User: The target is an HTH arsR-type domain-containing protein from Pseudomonadota.

Target sequence: MRLAALAQETRLAVFRALVQAGPDGLNPGLLAETLGTAQATLSFHLKELKNAGLIQARQESRFIFYSVDFTAMNELLSFLTENCCGGDGSVCEVASS

Starting minibinder: SPEEEADAVVGSVYFLLQDNSMMAEKQGDKKALKQIDSISTKAFEMDEDNDEDLKELRRLLKKLKKMKKKLEAKEQ

Predicted starting complex, target first:
């Protein structure tokens, strides 16, 4: 389940860093450096996020990049904010679908 | 645990691919870059939860560690 994959402090931080990197994402080396996280810990969290469908991996030349699946993220955000505040979405600033 | 060990192997492979690529590019070592391209393609296709693929990933990791030592020797 996608939400459960975000219920860990380090894993959430990994996900947020990839969101901020945008569609191009980040390679694991730069991501580990940015977060100050050991490579083994990062690899575990990336695998959990990927298995949950929240991020994707791609190879470009000899490098591996991870990026957020923004469709999946927007679906999650829409679910969480659907009918918020007693069904009045006007008080929520996130986009509704 | 076996899952944590497998994840660590994958992580080490990906980190060494990046580090070795940077060193080999700085040195103009085209032979090393060609080897790194091959290893990267193989590693990306591997499933670390599959025992045979994990064995291959360990072999690739060993090759990358040997390559790192050779590249570092040229830096000195």
């Amino acid at each position: 389940m996608r939400l459960a994959a975000l219920a860990q402090e380090t894993r959430l931080a990994v996900f947020r860093a990839l969101v901020q990197a945008g569609p191009d994402g980040l390679n694991p080396g730069l991501l580990a450096e940015t977060l100050g996280t050991a490579q083994a810990t990062l690899s575990f969290h990336l695998k959990e996020l990927k298995n949950a469908g929240l991020i994707q991996a791609r190879q470009e030349s000899r490098f591996i990049f991870y990026s957020v699946d923004f469709t999946a993220m927007n679906e999650l955000l829409s679910f969480l904010t659907e009918n918020c505040c007693g069904g009045d979405g006007s008080v929520c600033e996130v986009a509704s679908s | 645990s076996p899952e944590e060990e497998a994840d660590a192997v994958v992580g080490s492979v990906y980190f060494l691919l990046q580090d070795n690529s940077m060193m080999a590019e700085k040195q103009g070592d085209k032979k090393a870059l060609k080897q790194i391209d091959s290893i990267s393609t193989k590693a990306f296709e591997m499933d670390e939860d599959n025992d045979e693929d994990l064995k291959e990933l360990r072999r690739l990791l060993k090759k990358l560690k040997k390559m790192k030592k050779k590249l570092e020797a040229k830096e000195q």

Reply: Every structure and binding effect discussed here is a computational prediction, not a measurement.

User: The binder's Asp7, in helix 1, touches the target's Phe44 and forms a salt bridge with its Lys47. After D7A, is binding more or less avid?

Reply: More avid, the predictions suggest. Ala7 rests against both residues, and the binder's Glu4 now reaches target Phe44. A small nonpolar group probably suits this aromatic neighbor better than a carboxylate does. This mutant becomes the baseline.

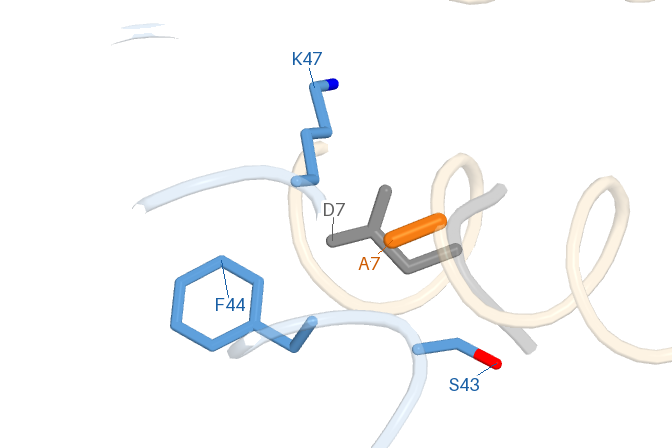
D7A beside target Ser43, Phe44 and Lys47, with the old side chain gray, the new one orange and target residues blue. Each close-up shows one of several predicted models, with close polar atoms joined by dashes; the discussion ignores those that don't recur across predictions.

User: The binder's Tyr14, in helix 1, touches target Pro28, Ile64 and Tyr66, while its Phe44, in helix 2, lies against target Ala57, Arg58, Gln59 and Ile64. Would Y14W with F44T loosen its hold?

Reply: Yes, the predicted hold is far looser, and no reliable binding arrangement emerges. Tryptophan may crowd its site and threonine may leave a gap, but neither can be blamed individually.

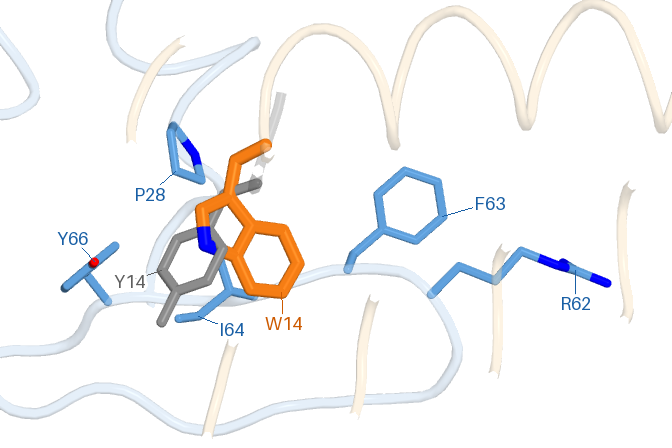
Y14W near target Pro28, Arg62, Phe63, Ile64 and Tyr66.

User: The binder's Glu48, in a loop, forms a salt bridge with target Lys47. Should a mutant combining Y14S and E48P bind less well than the baseline?

Reply: Yes, much weaker binding is predicted, again without a dependable structure. Losing the ring, losing the charge or constraining the loop could each contribute.

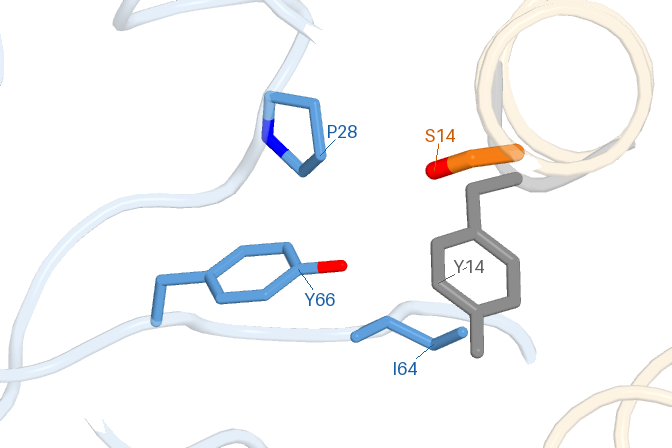
Y14S near target Pro28, Ile64 and Tyr66.

User: Phe15, in the binder's helix 1, touches target Gly29 and Gln39. Does F15M help or hurt?

Reply: Neither, by prediction. Met15 keeps both contacts, so a flexible nonpolar chain seems to serve as well as the ring. The baseline keeps Phe15.

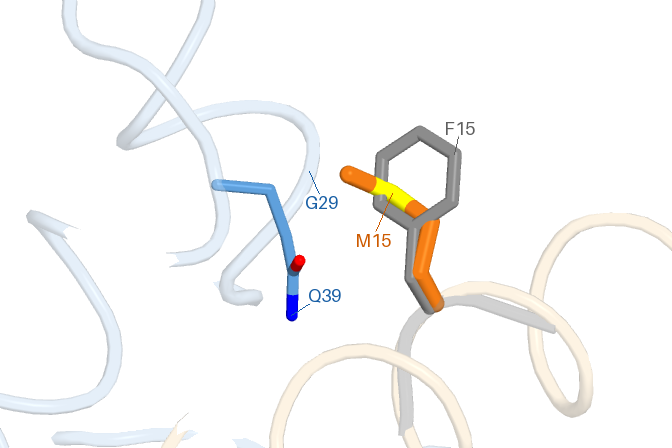
F15M beside target Gly29 and Gln39.

User: The binder's Gln18, also in helix 1, leans on target Phe63. With Q18N, would the complex be more or less stable?

Reply: More stable, as modelled. Asn18 keeps that contact and adds a hydrogen bond to the backbone of target Ile64, while the binder's Glu25 reaches Phe63. The shorter amide seems better placed against the target's strand, despite a couple of contacts lost from helix 2. Q18N joins the baseline.

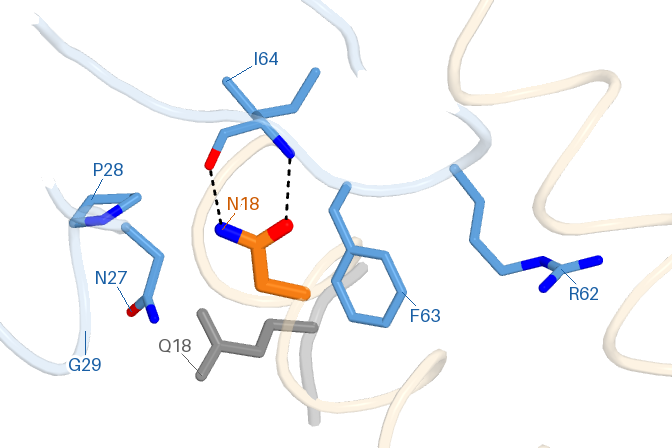
Q18N among target Asn27, Pro28, Gly29, Arg62, Phe63 and Ile64.

User: The binder's Glu48 still pairs with target Lys47. Is it true that E48R would impair recognition?

Reply: True, predicted recognition is severely impaired, and the model cannot place the binder with confidence. The likely cause is that attraction to the lysine turns into repulsion.

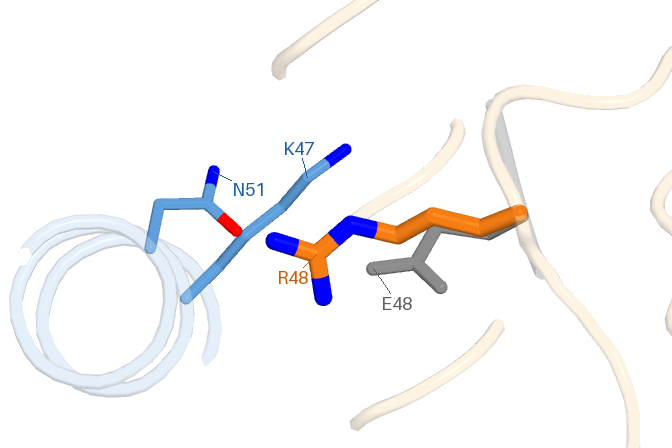
E48R, laid onto the baseline's pose, near target Lys47 and Asn51.

User: The binder's Ala7 sits against target Phe44 and Lys47. Does A7W make binding more or less avid?

Reply: Less avid, going by the predictions. Trp7 keeps both contacts and adds target Ser43, but the binder's Glu4 loses touch with target Phe44. The large ring may not fit comfortably where the helix approaches so closely. Ala7 stays.

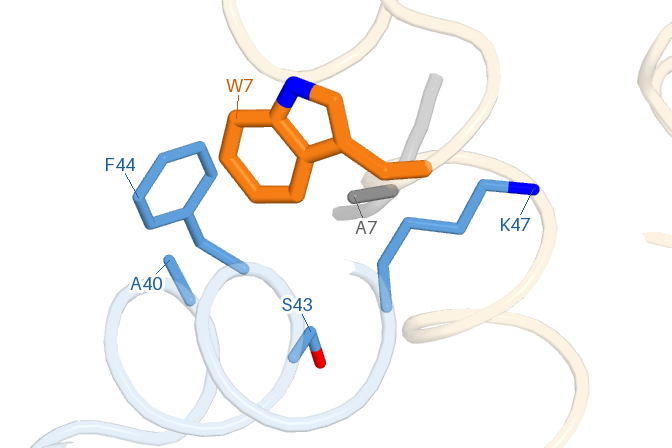
A7W beside target Ala40, Ser43, Phe44 and Lys47.

User: The binder's Asn18 touches target Phe63 and hydrogen-bonds to the Ile64 backbone. Would you expect N18L to loosen the hold?

Reply: Yes, the computed hold loosens. Leu18 touches target Asn27, Gly29 and Phe63, but its side chain cannot make the hydrogen bond. Gln18 lacked that bond too, which suggests it is why asparagine fares best.

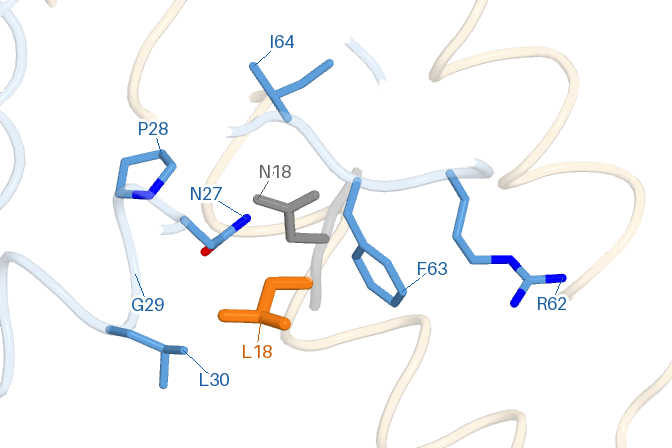
N18L among target Asn27, Pro28, Gly29, Leu30, Arg62, Phe63 and Ile64.

User: The binder's Tyr14 now rests on target Ile64 and Tyr66. Would one anticipate poorer binding from the Y14E mutant?

Reply: Yes, the predicted binding is weaker. Glu14 reaches both, touches target Pro28 and even hydrogen-bonds to Tyr66. That bond probably cannot pay for putting a charge on a largely nonpolar patch.

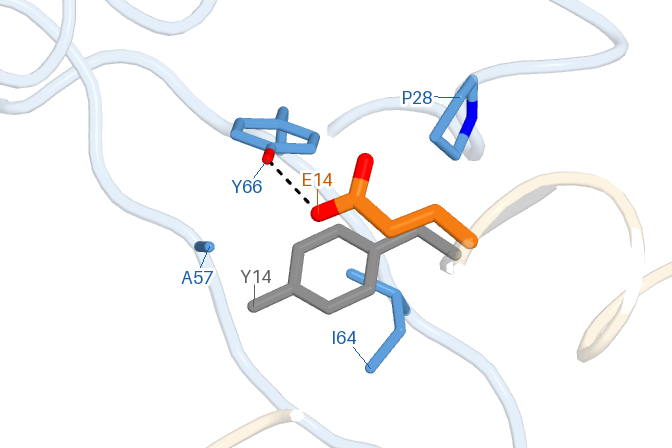
Y14E near target Pro28, Ala57, Ile64 and Tyr66.

User: In the binder's helix 1, Glu4 touches target Phe44, and Met22 only grazes target Phe63. Do E4R and M22T together help or hurt?

Reply: They are predicted to help. Arg4 and Thr22 keep the same partners, and the binder's Asn18 gains contact with target Asn27. Arginine can sit favorably against an aromatic ring, but the contacts do not show which mutation matters. Both enter the baseline.

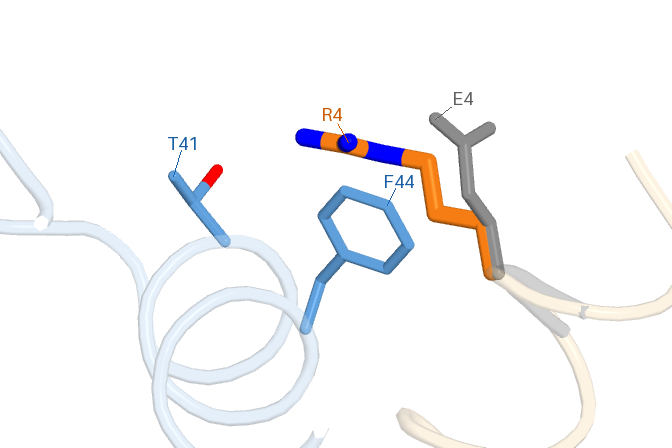
E4R beside target Thr41 and Phe44.

User: The binder's Glu48 keeps its salt bridge with target Lys47. With E48Q, would the complex be more or less stable?

Reply: Less stable, the model indicates. Gln48 still touches the lysine but makes no salt bridge. Since glutamine has nearly the shape of glutamate, the charge appears to be what counts.

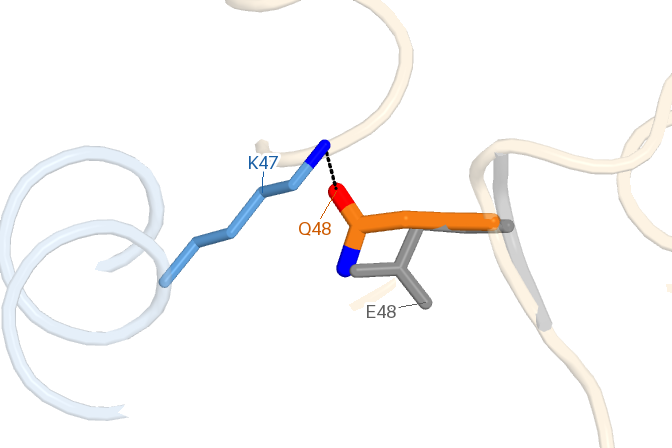
E48Q beside target Lys47.

User: Asp37, in the binder's helix 2, forms a salt bridge with target Arg62. Suppose I say D37Y would impair recognition. True?

Reply: True, according to the predictions. Tyr37 lies against target Ser61 and Arg62, but the bridge is gone, and the binder's Ser21 loses contact with Arg62. A ring seems a poor substitute for the charge pair.

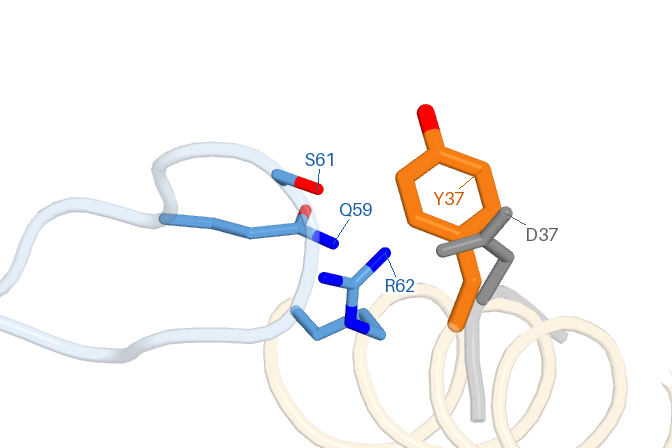
D37Y near target Gln59, Ser61 and Arg62.

User: After E48Y, at the binder's loop position paired with target Lys47, is binding more or less avid?

Reply: Far less avid, as computed. Tyr48 touches the lysine without offering it a negative charge. The contacts do not explain why this costs more than glutamine does.

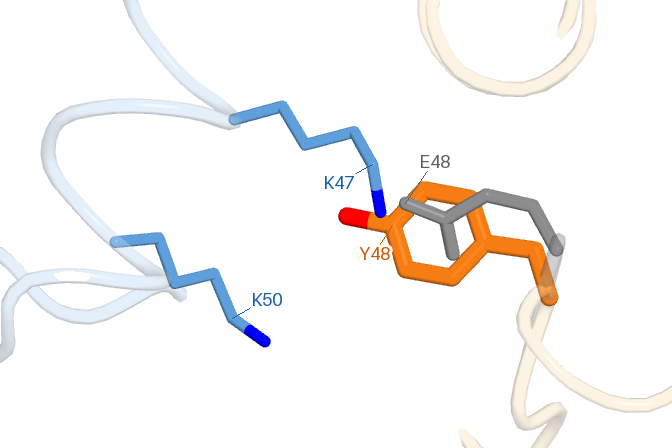
E48Y near target Lys47 and Lys50.

User: Would D37W, replacing the binder aspartate that pairs with target Arg62, loosen the hold?

Reply: Yes, the modelled hold loosens greatly. Like tyrosine, Trp37 touches Arg62 but gives up the salt bridge, and the binder's Ser21 again loses that residue. Its greater bulk may add to the penalty.

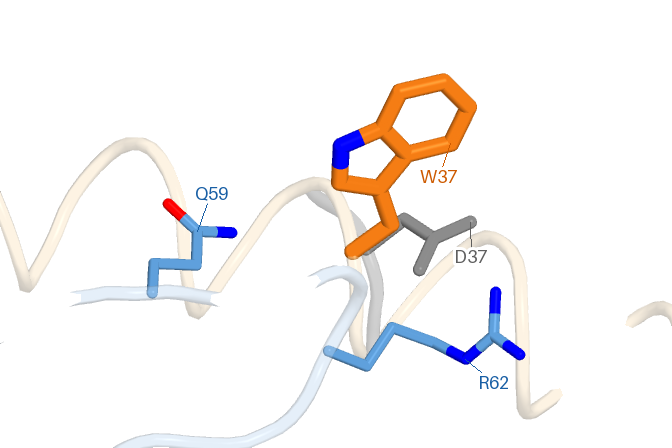
D37W near target Gln59 and Arg62.

User: Glu25, in the binder's helix 1, forms a salt bridge with target Arg62 and touches Phe63. Should the E25D mutant bind less well than the baseline?

Reply: Yes, weaker binding is predicted. Asp25 keeps the bridge but no longer reaches Phe63, and the binder's Asn18 loses target Asn27. Length seems to matter here as well as charge.

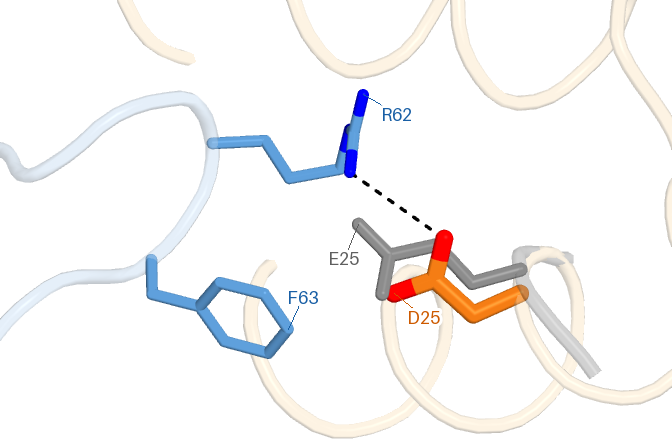
E25D beside target Arg62 and Phe63.

User: Thr41, in the binder's helix 2, hydrogen-bonds to target Gln59. Does T41D help or hurt?

Reply: It helps, the predictions say. Asp41 bonds to the same glutamine, so the contacts alone do not explain the gain. A carboxylate may be a stronger acceptor, or may suit a region near target Arg58 and Arg62. T41D is carried into the baseline.

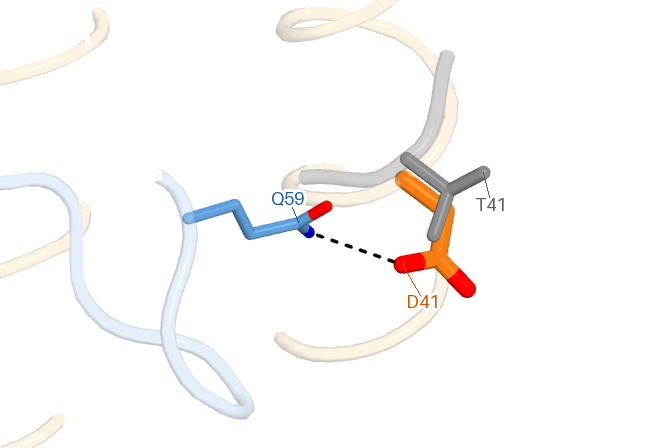
T41D beside target Gln59.

User: On this baseline, Glu48 of the binder remains paired with target Lys47. Would E48R make the complex more or less stable?

Reply: Much less stable, in the model. This time there is a structure to inspect: Arg48 puts its positive charge close to Lys47, and the binder's Asp49 also loses its bridge to that lysine. This supports repulsion as the cause.

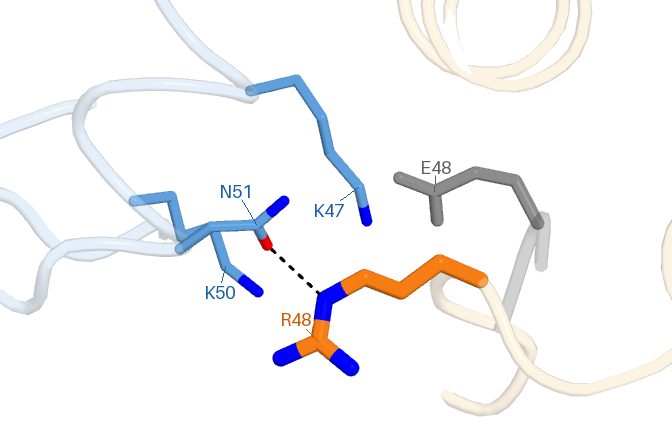
E48R near target Lys47, Lys50 and Asn51.

User: The binder's Tyr14 still covers target Ile64 and Tyr66. Is it true that Y14Q would impair recognition?

Reply: True, predicted recognition suffers. Gln14 touches both and hydrogen-bonds to Tyr66, while the binder's Phe44 loses Ile64. Neutral glutamine falls short as glutamate did, so losing the broad aromatic surface is probably the shared problem.

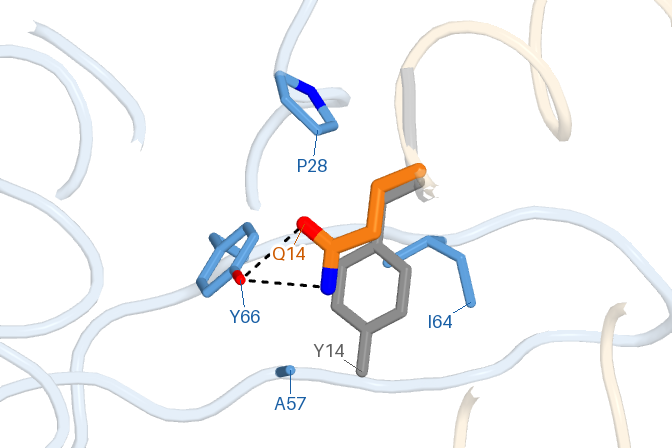
Y14Q near target Pro28, Ala57, Ile64 and Tyr66.

User: Leu33, in the binder's helix 2, lies against target Arg62. After L33K, is binding more or less avid?

Reply: Apparently neither; predicted binding looks unchanged. Lys33 keeps the contact, perhaps using its hydrocarbon stem while its charge points into solvent. The baseline retains Leu33.

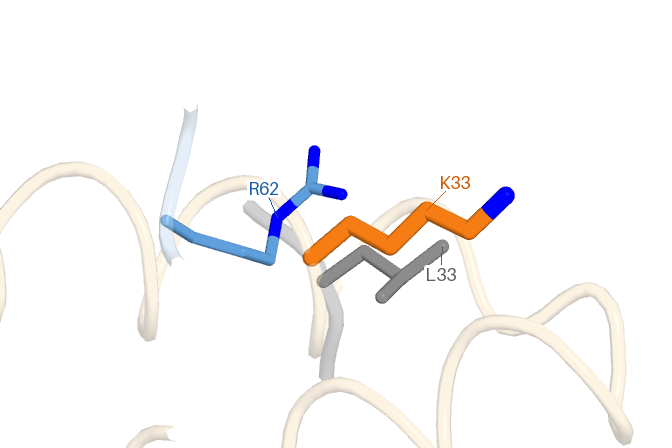
L33K beside target Arg62.

User: Which design comes out best, and what does this target want from a binder?

Reply: The best carries E4R, D7A, Q18N, M22T and T41D. It is predicted to bind far better than the start, with a confidently modelled interface.

Final sequence: SPEREAAAVVGSVYFLLNDNSTMAEKQGDKKALKQIDSISDKAFEMDEDNDEDLKELRRLLKKLKKMKKKLEAKEQ

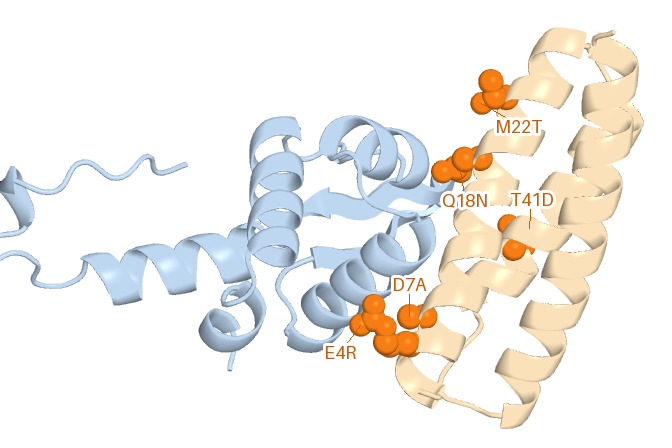
The final complex, with the target pale blue, the binder pale orange and the side chains that differ from the start as orange spheres.

The predictions favor acidic binder residues facing the target's positive charges: Glu48, alongside Asp49, at Lys47, and Asp37 and the longer Glu25 at Arg62. They also favor short polar side chains at the target's strands, with Asn18 bonding to the Ile64 backbone and Asp41 to Gln59.

For packing, they favor a small Ala7 against target Phe44 and an aromatic Tyr14 over target Ile64 and Tyr66. The binder's Phe44 also covers the strands, though it is never changed alone, and Arg4 and Thr22 are supported only as a pair. Binder position 15 tolerates methionine, and position 33 lysine.

In the binder, the predictions argue against tryptophan at 7, glutamate or glutamine at 14, leucine at 18, a shorter acid at 25, aromatic rings at 37, and any loss or reversal of the negative charge at 48.